# Reading the interface between a minibinder and FabZ

The starting design was a helical minibinder of 86 residues, set against a surface formed mostly by strands of FabZ, the bacterial 3-hydroxyacyl-[acyl-carrier-protein] dehydratase. All structures and binding outcomes here were predicted by computer, not measured.

Target sequence: MSKVMLDSTAIQKIIPHRYPMLLIDRVEELVPGEMAVAKRNVTINEAVFNGHFPNNPVLPGALIVESLAQTGAVALLSQEDFKGKTAYFGGIESAEFRKVVRPGDTMRLEVHLEKVRGHIGLGKGVATVDGKRACTAELTFFID

Starting binder sequence: SAARRRLNELKALISGADFDAQYDLTDHIARLFASYENTGDQRVLADLRAGFKEMGPVLKVQAKKNPNDDDVQFYHSFFKERAKKY

Modelled complex:
Amino acid sequence: MSKVMLDSTAIQKIIPHRYPMLLIDRVEELVPGEMAVAKRNVTINEAVFNGHFPNNPVLPGALIVESLAQTGAVALLSQEDFKGKTAYFGGIESAEFRKVVRPGDTMRLEVHLEKVRGHIGLGKGVATVDGKRACTAELTFFID
Amino acid sequence: SAARRRLNELKALISGADFDAQYDLTDHIARLFASYENTGDQRVLADLRAGFKEMGPVLKVQAKKNPNDDDVQFYHSFFKERAKKY
Repeated sequence: MSKVMLDSTAIQKIIPHRYPMLLIDRVEELVPGEMAVAKRNVTINEAVFNGHFPNNPVLPGALIVESLAQTGAVALLSQEDFKGKTAYFGGIESAEFRKVVRPGDTMRLEVHLEKVRGHIGLGKGVATVDGKRACTAELTFFID
Repeated sequence: SAARRRLNELKALISGADFDAQYDLTDHIARLFASYENTGDQRVLADLRAGFKEMGPVLKVQAKKNPNDDDVQFYHSFFKERAKKY
């Protein structure tokens, strides 16, 4: 049983994302400024599956990357020096998609902040489902 | 403009090897990025592009002079890569 470091209410105190764009359910590991591990349950009730795609529900790759970005933002904004700041998504340096994610899947979202320099954060993220990589991404954050 | 004046101050400081100004440069860039994201103001976007374009050569010179300074190397690489996108 993985421990829960932050439930959904606690996450909302750290990052500004709300329904329908809060795309992580809980944080299970957190080292402020260094890394976070989050979980997201993908369900058939999500409105995106009405359009992506009729009769073939597939989580859009862009939303996998967004879940990784929110996980990284938790790691960044949990630092005392950045309390009250916002992490702006400054870029996707790379993203690779290896496995389709569907309703019924639970994503494990692991982000490591490889460099935090001044108001810039760089991180690498991996999303897995059932122990297999679904997405890897390299992300840039601007912190203001 | 205030953004242009600030950029010129930072260029002078970094050209003179005042590397504490690199932290202030990241603050300058982050504020411009946030302002553009919140407003869509094309003048703010122009100031952001100027920051990456004009600071690139300054950071390159300092990276060559200071090959073992990890922060100087990071900022050179970061601005070089981002200048390609703006």

Binder helix 2 ran from the target's G118–H119 loop, held by its Y23 and T26, to target Y88, contacted by its F33, A34, E37 and N38. Helix 4 laid F74 and F78 across a largely nonpolar patch around target L122. Its D71 formed a salt bridge with target R117, and its R82 and K85 paired with target E93. Both helices, along with F52 of helix 3, touched target F142.

Each candidate was made from the best design so far, the incumbent, and compared with it. All mutations were in the binder.

## 1. R82→F

R82→F, in helix 4, was predicted to be damaging. The arginine had formed a salt bridge with target E93, which phenylalanine cannot do. No reliable pose emerged, so the cost of putting a nonpolar ring beside that carboxylate remained an inference.

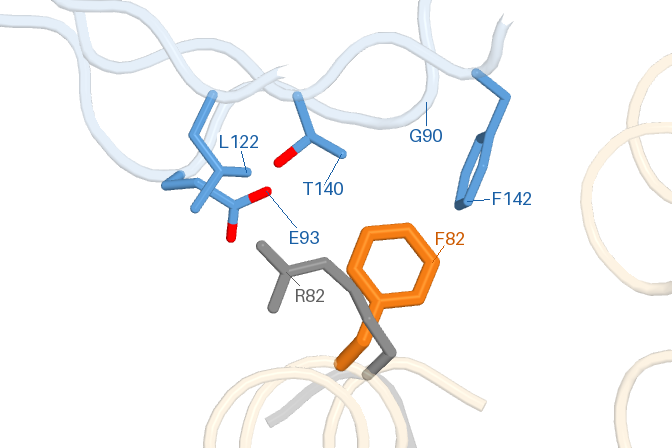
R82→F, with the old side chain in gray, the new one in orange, and target residues including G90, E93 and F142 in blue. Only one of the repeated predictions is pictured each time, with dashes for its possible hydrogen bonds; the text counts only contacts that most of the models share.

## 2. F33→H

The prediction for F33→H was damaging. From helix 2, phenylalanine had covered target Y88, F89, G90 and F142. The candidate could not be placed with confidence, but a smaller, more polar ring probably suited this aromatic patch poorly.

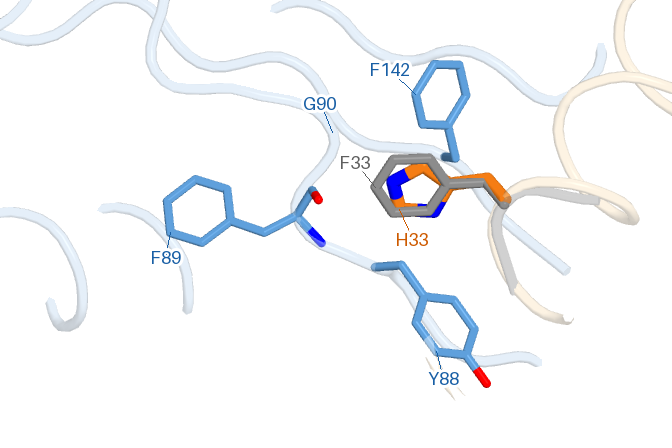
F33→H beside target Y88, F89, G90 and F142.

## 3. A34→T

A34→T was computed to be damaging. This helix 2 alanine had rested against target Y88 and D144. Threonine branches close to the backbone and favors helices less, so crowding or a less stable helix was plausible, though the new pose was uncertain.

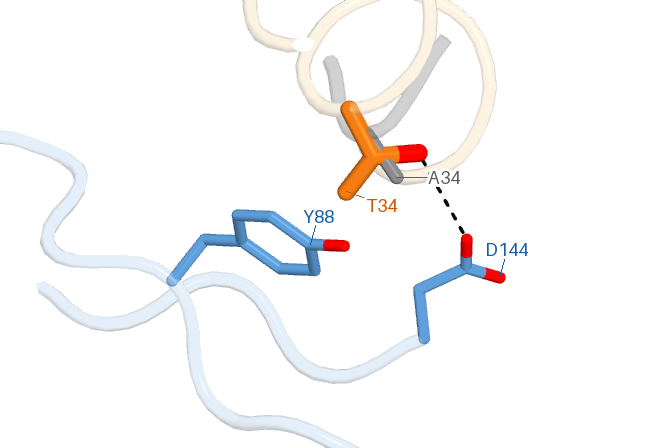
A34→T with target Y88 and D144.

## 4. F74→D

In helix 4, F74→D came out as damaging in the model. The ring had lain against target K115, R117 and L122. Although no dependable pose was found, the result suggested that the long hydrocarbon stems of lysine and arginine were better served here by nonpolar cover than by an opposite charge.

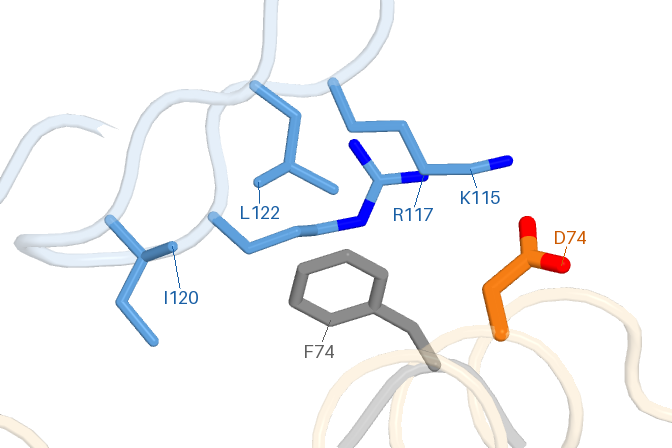
F74→D laid onto the incumbent's pose, with target K115, R117, I120 and L122.

## 5. F33→L

F33→L was predicted to be damaging, and its contacts were unresolved. Leucine preserved the nonpolar character facing target Y88, F89, G90 and F142, so hydrophobicity alone seemed insufficient. Taken with the histidine result, this pointed to a need for a broad, flat ring.

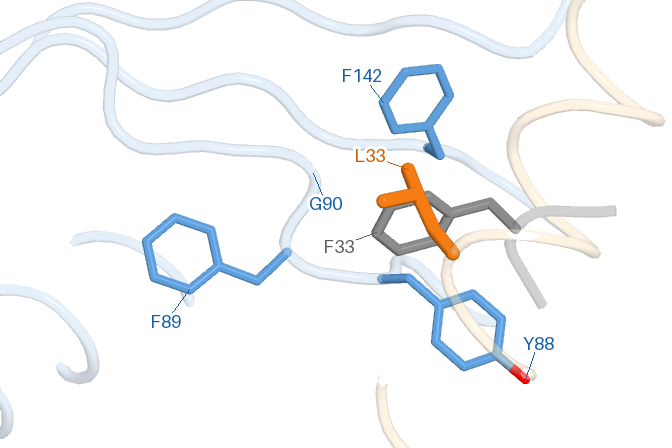
F33→L facing target Y88, F89, G90 and F142.

## 6. A30→Y

The model rated A30→Y as damaging. Alanine had sat in the middle of helix 2's contact face, against target H119. A tyrosine may have been too bulky to let the helix settle, although there was no trustworthy pose to confirm a clash.

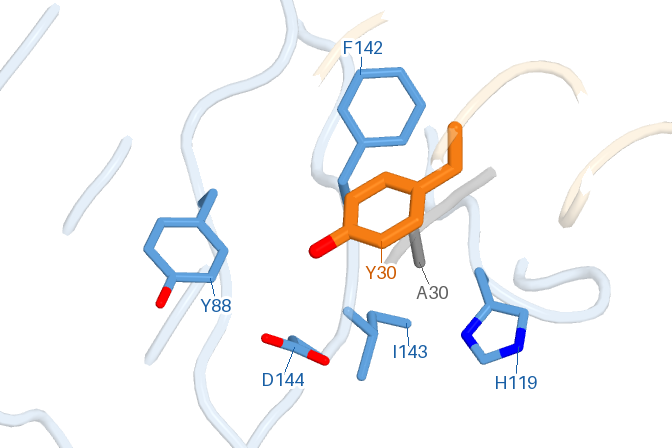
A30→Y among target Y88, H119, F142, I143 and D144.

## 7. I29→T

For I29→T, the predicted effect was damaging. The helix 2 isoleucine had pressed against the ring of target F142. Shorter and more polar, threonine presumably covered that ring less well, but its placement stayed uncertain.

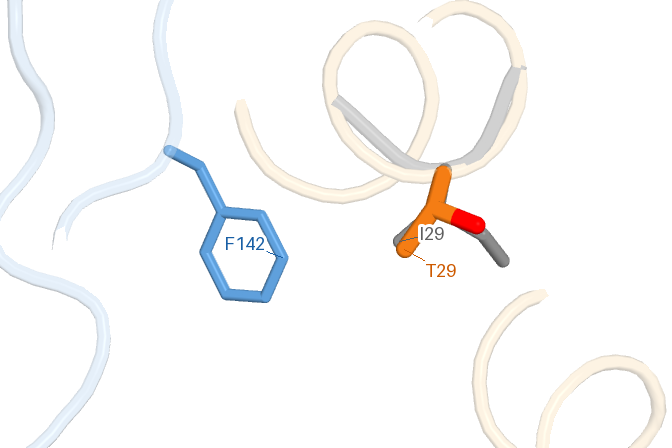
I29→T next to target F142.

## 8. F74→V and F78→H

Together, F74→V and F78→H were predicted to be damaging. Binder F74 had contacted target K115, R117 and L122, while binder F78 had covered target I120, L122, T140 and F142. Shrinking both probably eroded helix 4's nonpolar face. The complex was not modelled confidently, and the two effects could not be separated.

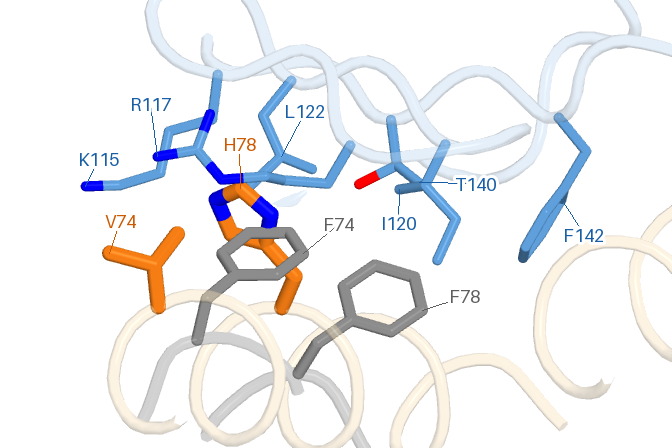
F74→V and F78→H laid onto the incumbent's pose, with target K115, R117, I120, L122, T140 and F142.

## 9. F33→H and R82→D

Pairing F33→H with R82→D was damaging by prediction and gave no reliable pose. Histidine replaced the ring on the target's Y88 patch, a change already unfavorable alone. Aspartate turned the salt bridge with target E93 into a possible repulsion, but whether that added harm was unknown.

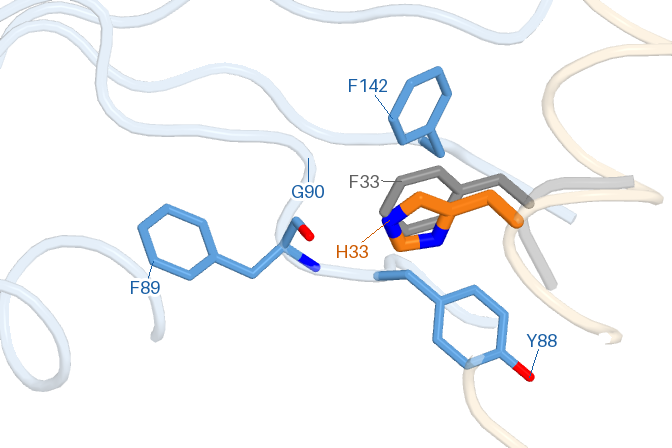
The F33→H mutation of this pair, with target Y88, F89, G90 and F142.

## 10. T26→S

T26→S was predicted to be advantageous, and this candidate became the incumbent. In helix 2, serine kept threonine's hydrogen bond to the backbone of target H119 and its contacts with target H119 and I120. Elsewhere, binder A30 now reached target F142, and binder Y75 gained a hydrogen bond to the backbone of target R117. Dropping a methyl group while keeping the hydroxyl may have let both helices sit more snugly.

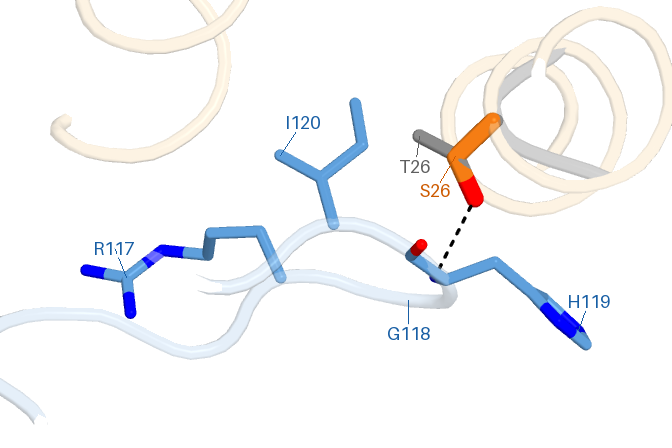
T26→S beside target R117, G118, H119 and I120.

## 11. F78→V

The computed effect of F78→V was severely damaging. Phenylalanine had spanned target I120, L122, T140 and F142. With no credible new pose to inspect, the likeliest reading was that valine was too short to reach across these strands and left a gap in the nonpolar center.

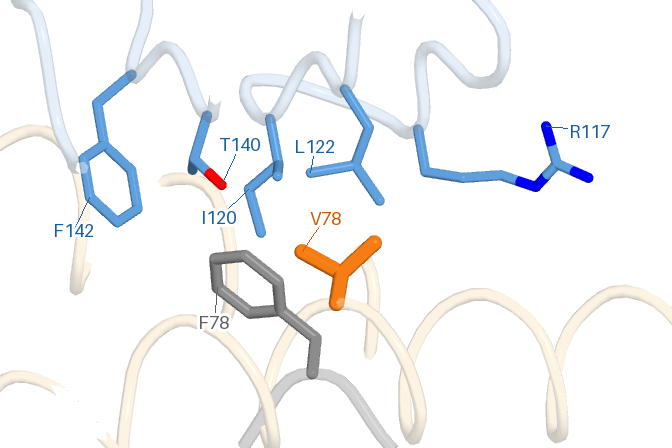
F78→V laid onto the incumbent's pose, with target R117, I120, L122, T140 and F142.

## 12. D27→E

D27→E was modelled as advantageous and was carried forward with S26. The helix 2 aspartate had touched target H119 while lying near the like charge of target D144. Glutamate kept the histidine contact without that close approach. Its extra methylene probably let the carboxylate move away and ease the repulsion.

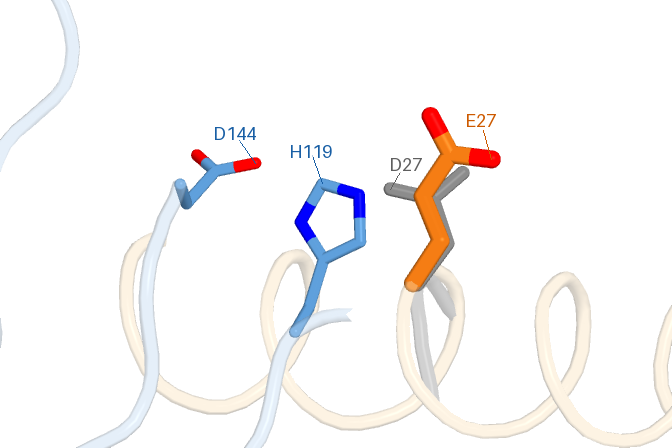
D27→E with target H119 and D144.

## 13. A34→L

A34→L was predicted to be strongly damaging. Leucine still touched target Y88 and D144, but binder E37 lost its contact with that tyrosine and binder N38 lost its hydrogen bond to it. The larger side chain apparently wedged this end of helix 2 away. As with threonine, the site seemed to have little room beyond a methyl group.

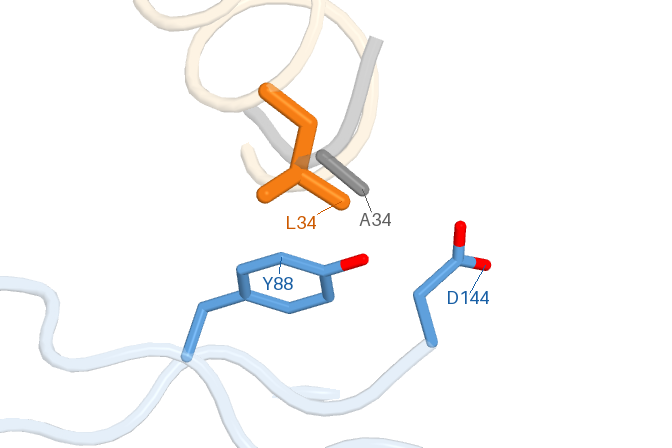
A34→L against target Y88 and D144.

## 14. F33→Y

F33→Y was predicted to be tolerated, with essentially no change, and the incumbent stayed. Tyrosine retained the contacts with target Y88, F89, G90 and F142, consistent with a preference for a six-membered aromatic ring. It also formed a hydrogen bond to the backbone of target F89, whose value may have been offset by the cost of stripping water from the hydroxyl.

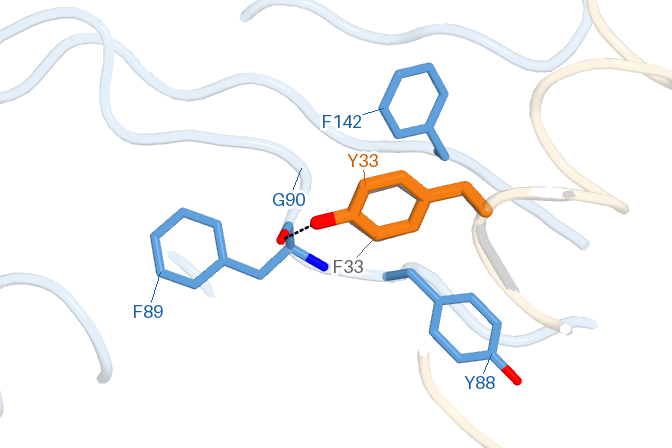
F33→Y with target Y88, F89, G90 and F142.

## 15. K53→H

In helix 3, K53→H was computed to be advantageous, and it joined S26 and E27 in the incumbent. Neither lysine nor histidine made a persistent contact with the target, so the contacts did not explain the gain.

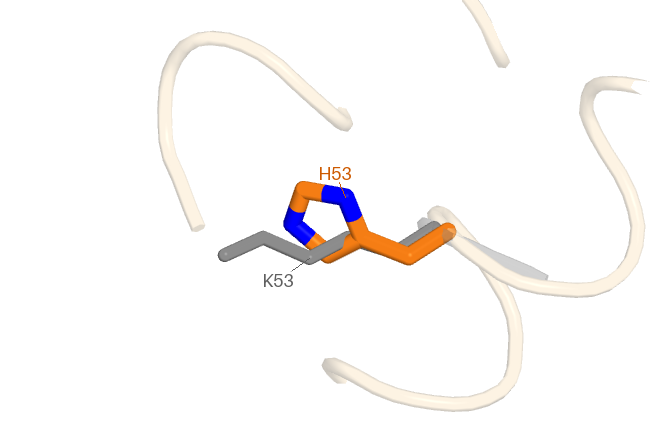
K53→H, with no target residue near enough to be drawn.

## 16. F19→E and R82→Q

The combination of F19→E and R82→Q was predicted to be advantageous, and both were kept. Binder position 19, in a loop, had no consistent target contact before or after. The incumbent's R82 had formed a salt bridge with target E93 and a hydrogen bond to the backbone of target G90, whereas glutamine only grazed target E93 and F142.

These losses did not account for the improvement, and neither mutation was tested alone. The arginine was nevertheless dispensable in this combination, so the earlier phenylalanine result may have reflected bulk or lost polarity more than lost charge.

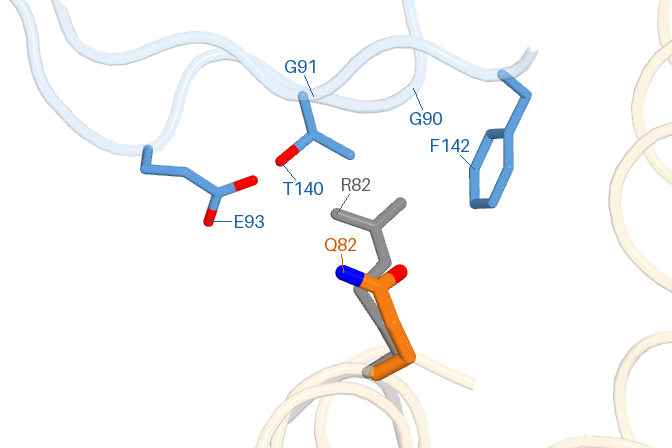
The R82→Q mutation of this pair, with target G90, G91, E93, T140 and F142.

## 17. E27→D and F33→Y

E27→D with F33→Y was damaging in the prediction, and neither was retained. Aspartate still touched target H119 but again lay close to target D144, while tyrosine kept the ring contacts and bonded to the backbone of target F89. The earlier single mutations made renewed repulsion the likelier cause, although they had been tested in different incumbents.

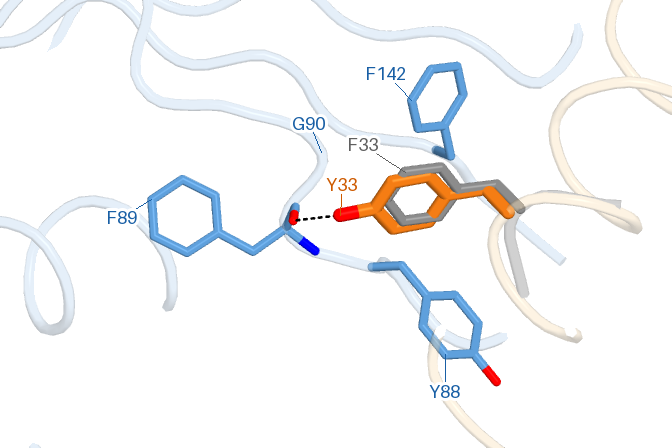
The F33→Y mutation of this pair, with target Y88, F89, G90 and F142.

## The final design

Candidate 16 was the best overall, with predicted binding far better than that of the start. It carried F19→E, T26→S, D27→E, K53→H and R82→Q. Its interface was modelled with confidence and included a salt bridge from binder R31 to target D144 that the start had lacked.

Final binder sequence: SAARRRLNELKALISGADEDAQYDLSEHIARLFASYENTGDQRVLADLRAGFHEMGPVLKVQAKKNPNDDDVQFYHSFFKEQAKKY

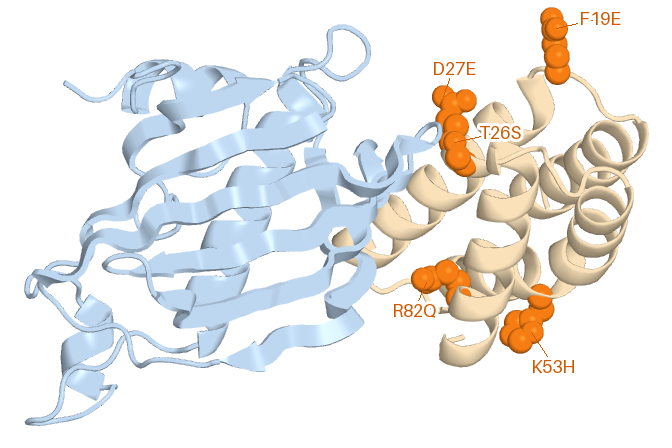
The whole final complex, with the target in pale blue, the binder in pale orange, and side chains that differ from the start as orange spheres.

## What FabZ wanted from a binder

The predictions favored a nonpolar, largely aromatic center. This meant phenylalanine or tyrosine at binder position 33 over target Y88–G90, isoleucine at 29 against target F142, and phenylalanines at 74 and 78 around target L122. Every candidate with a smaller side chain at these positions fared worse, markedly so with valine at 78.

Along helix 2, they favored small residues: serine at 26, bonded to the backbone of target H119, and alanines at 30 and 34. Added bulk at either alanine was a change to avoid.

At the polar rim, the best design retained binder Y23 at target H119, binder N38 at target Y88, binder D71 and Y75 at target R117, and binder K85 at target E93, though none of these was varied. Binder position 82 accommodated arginine or, alongside E19, glutamine, while phenylalanine was disfavored. At binder position 27, the predictions favored glutamate over aspartate, most likely because it kept negative charge clear of target D144.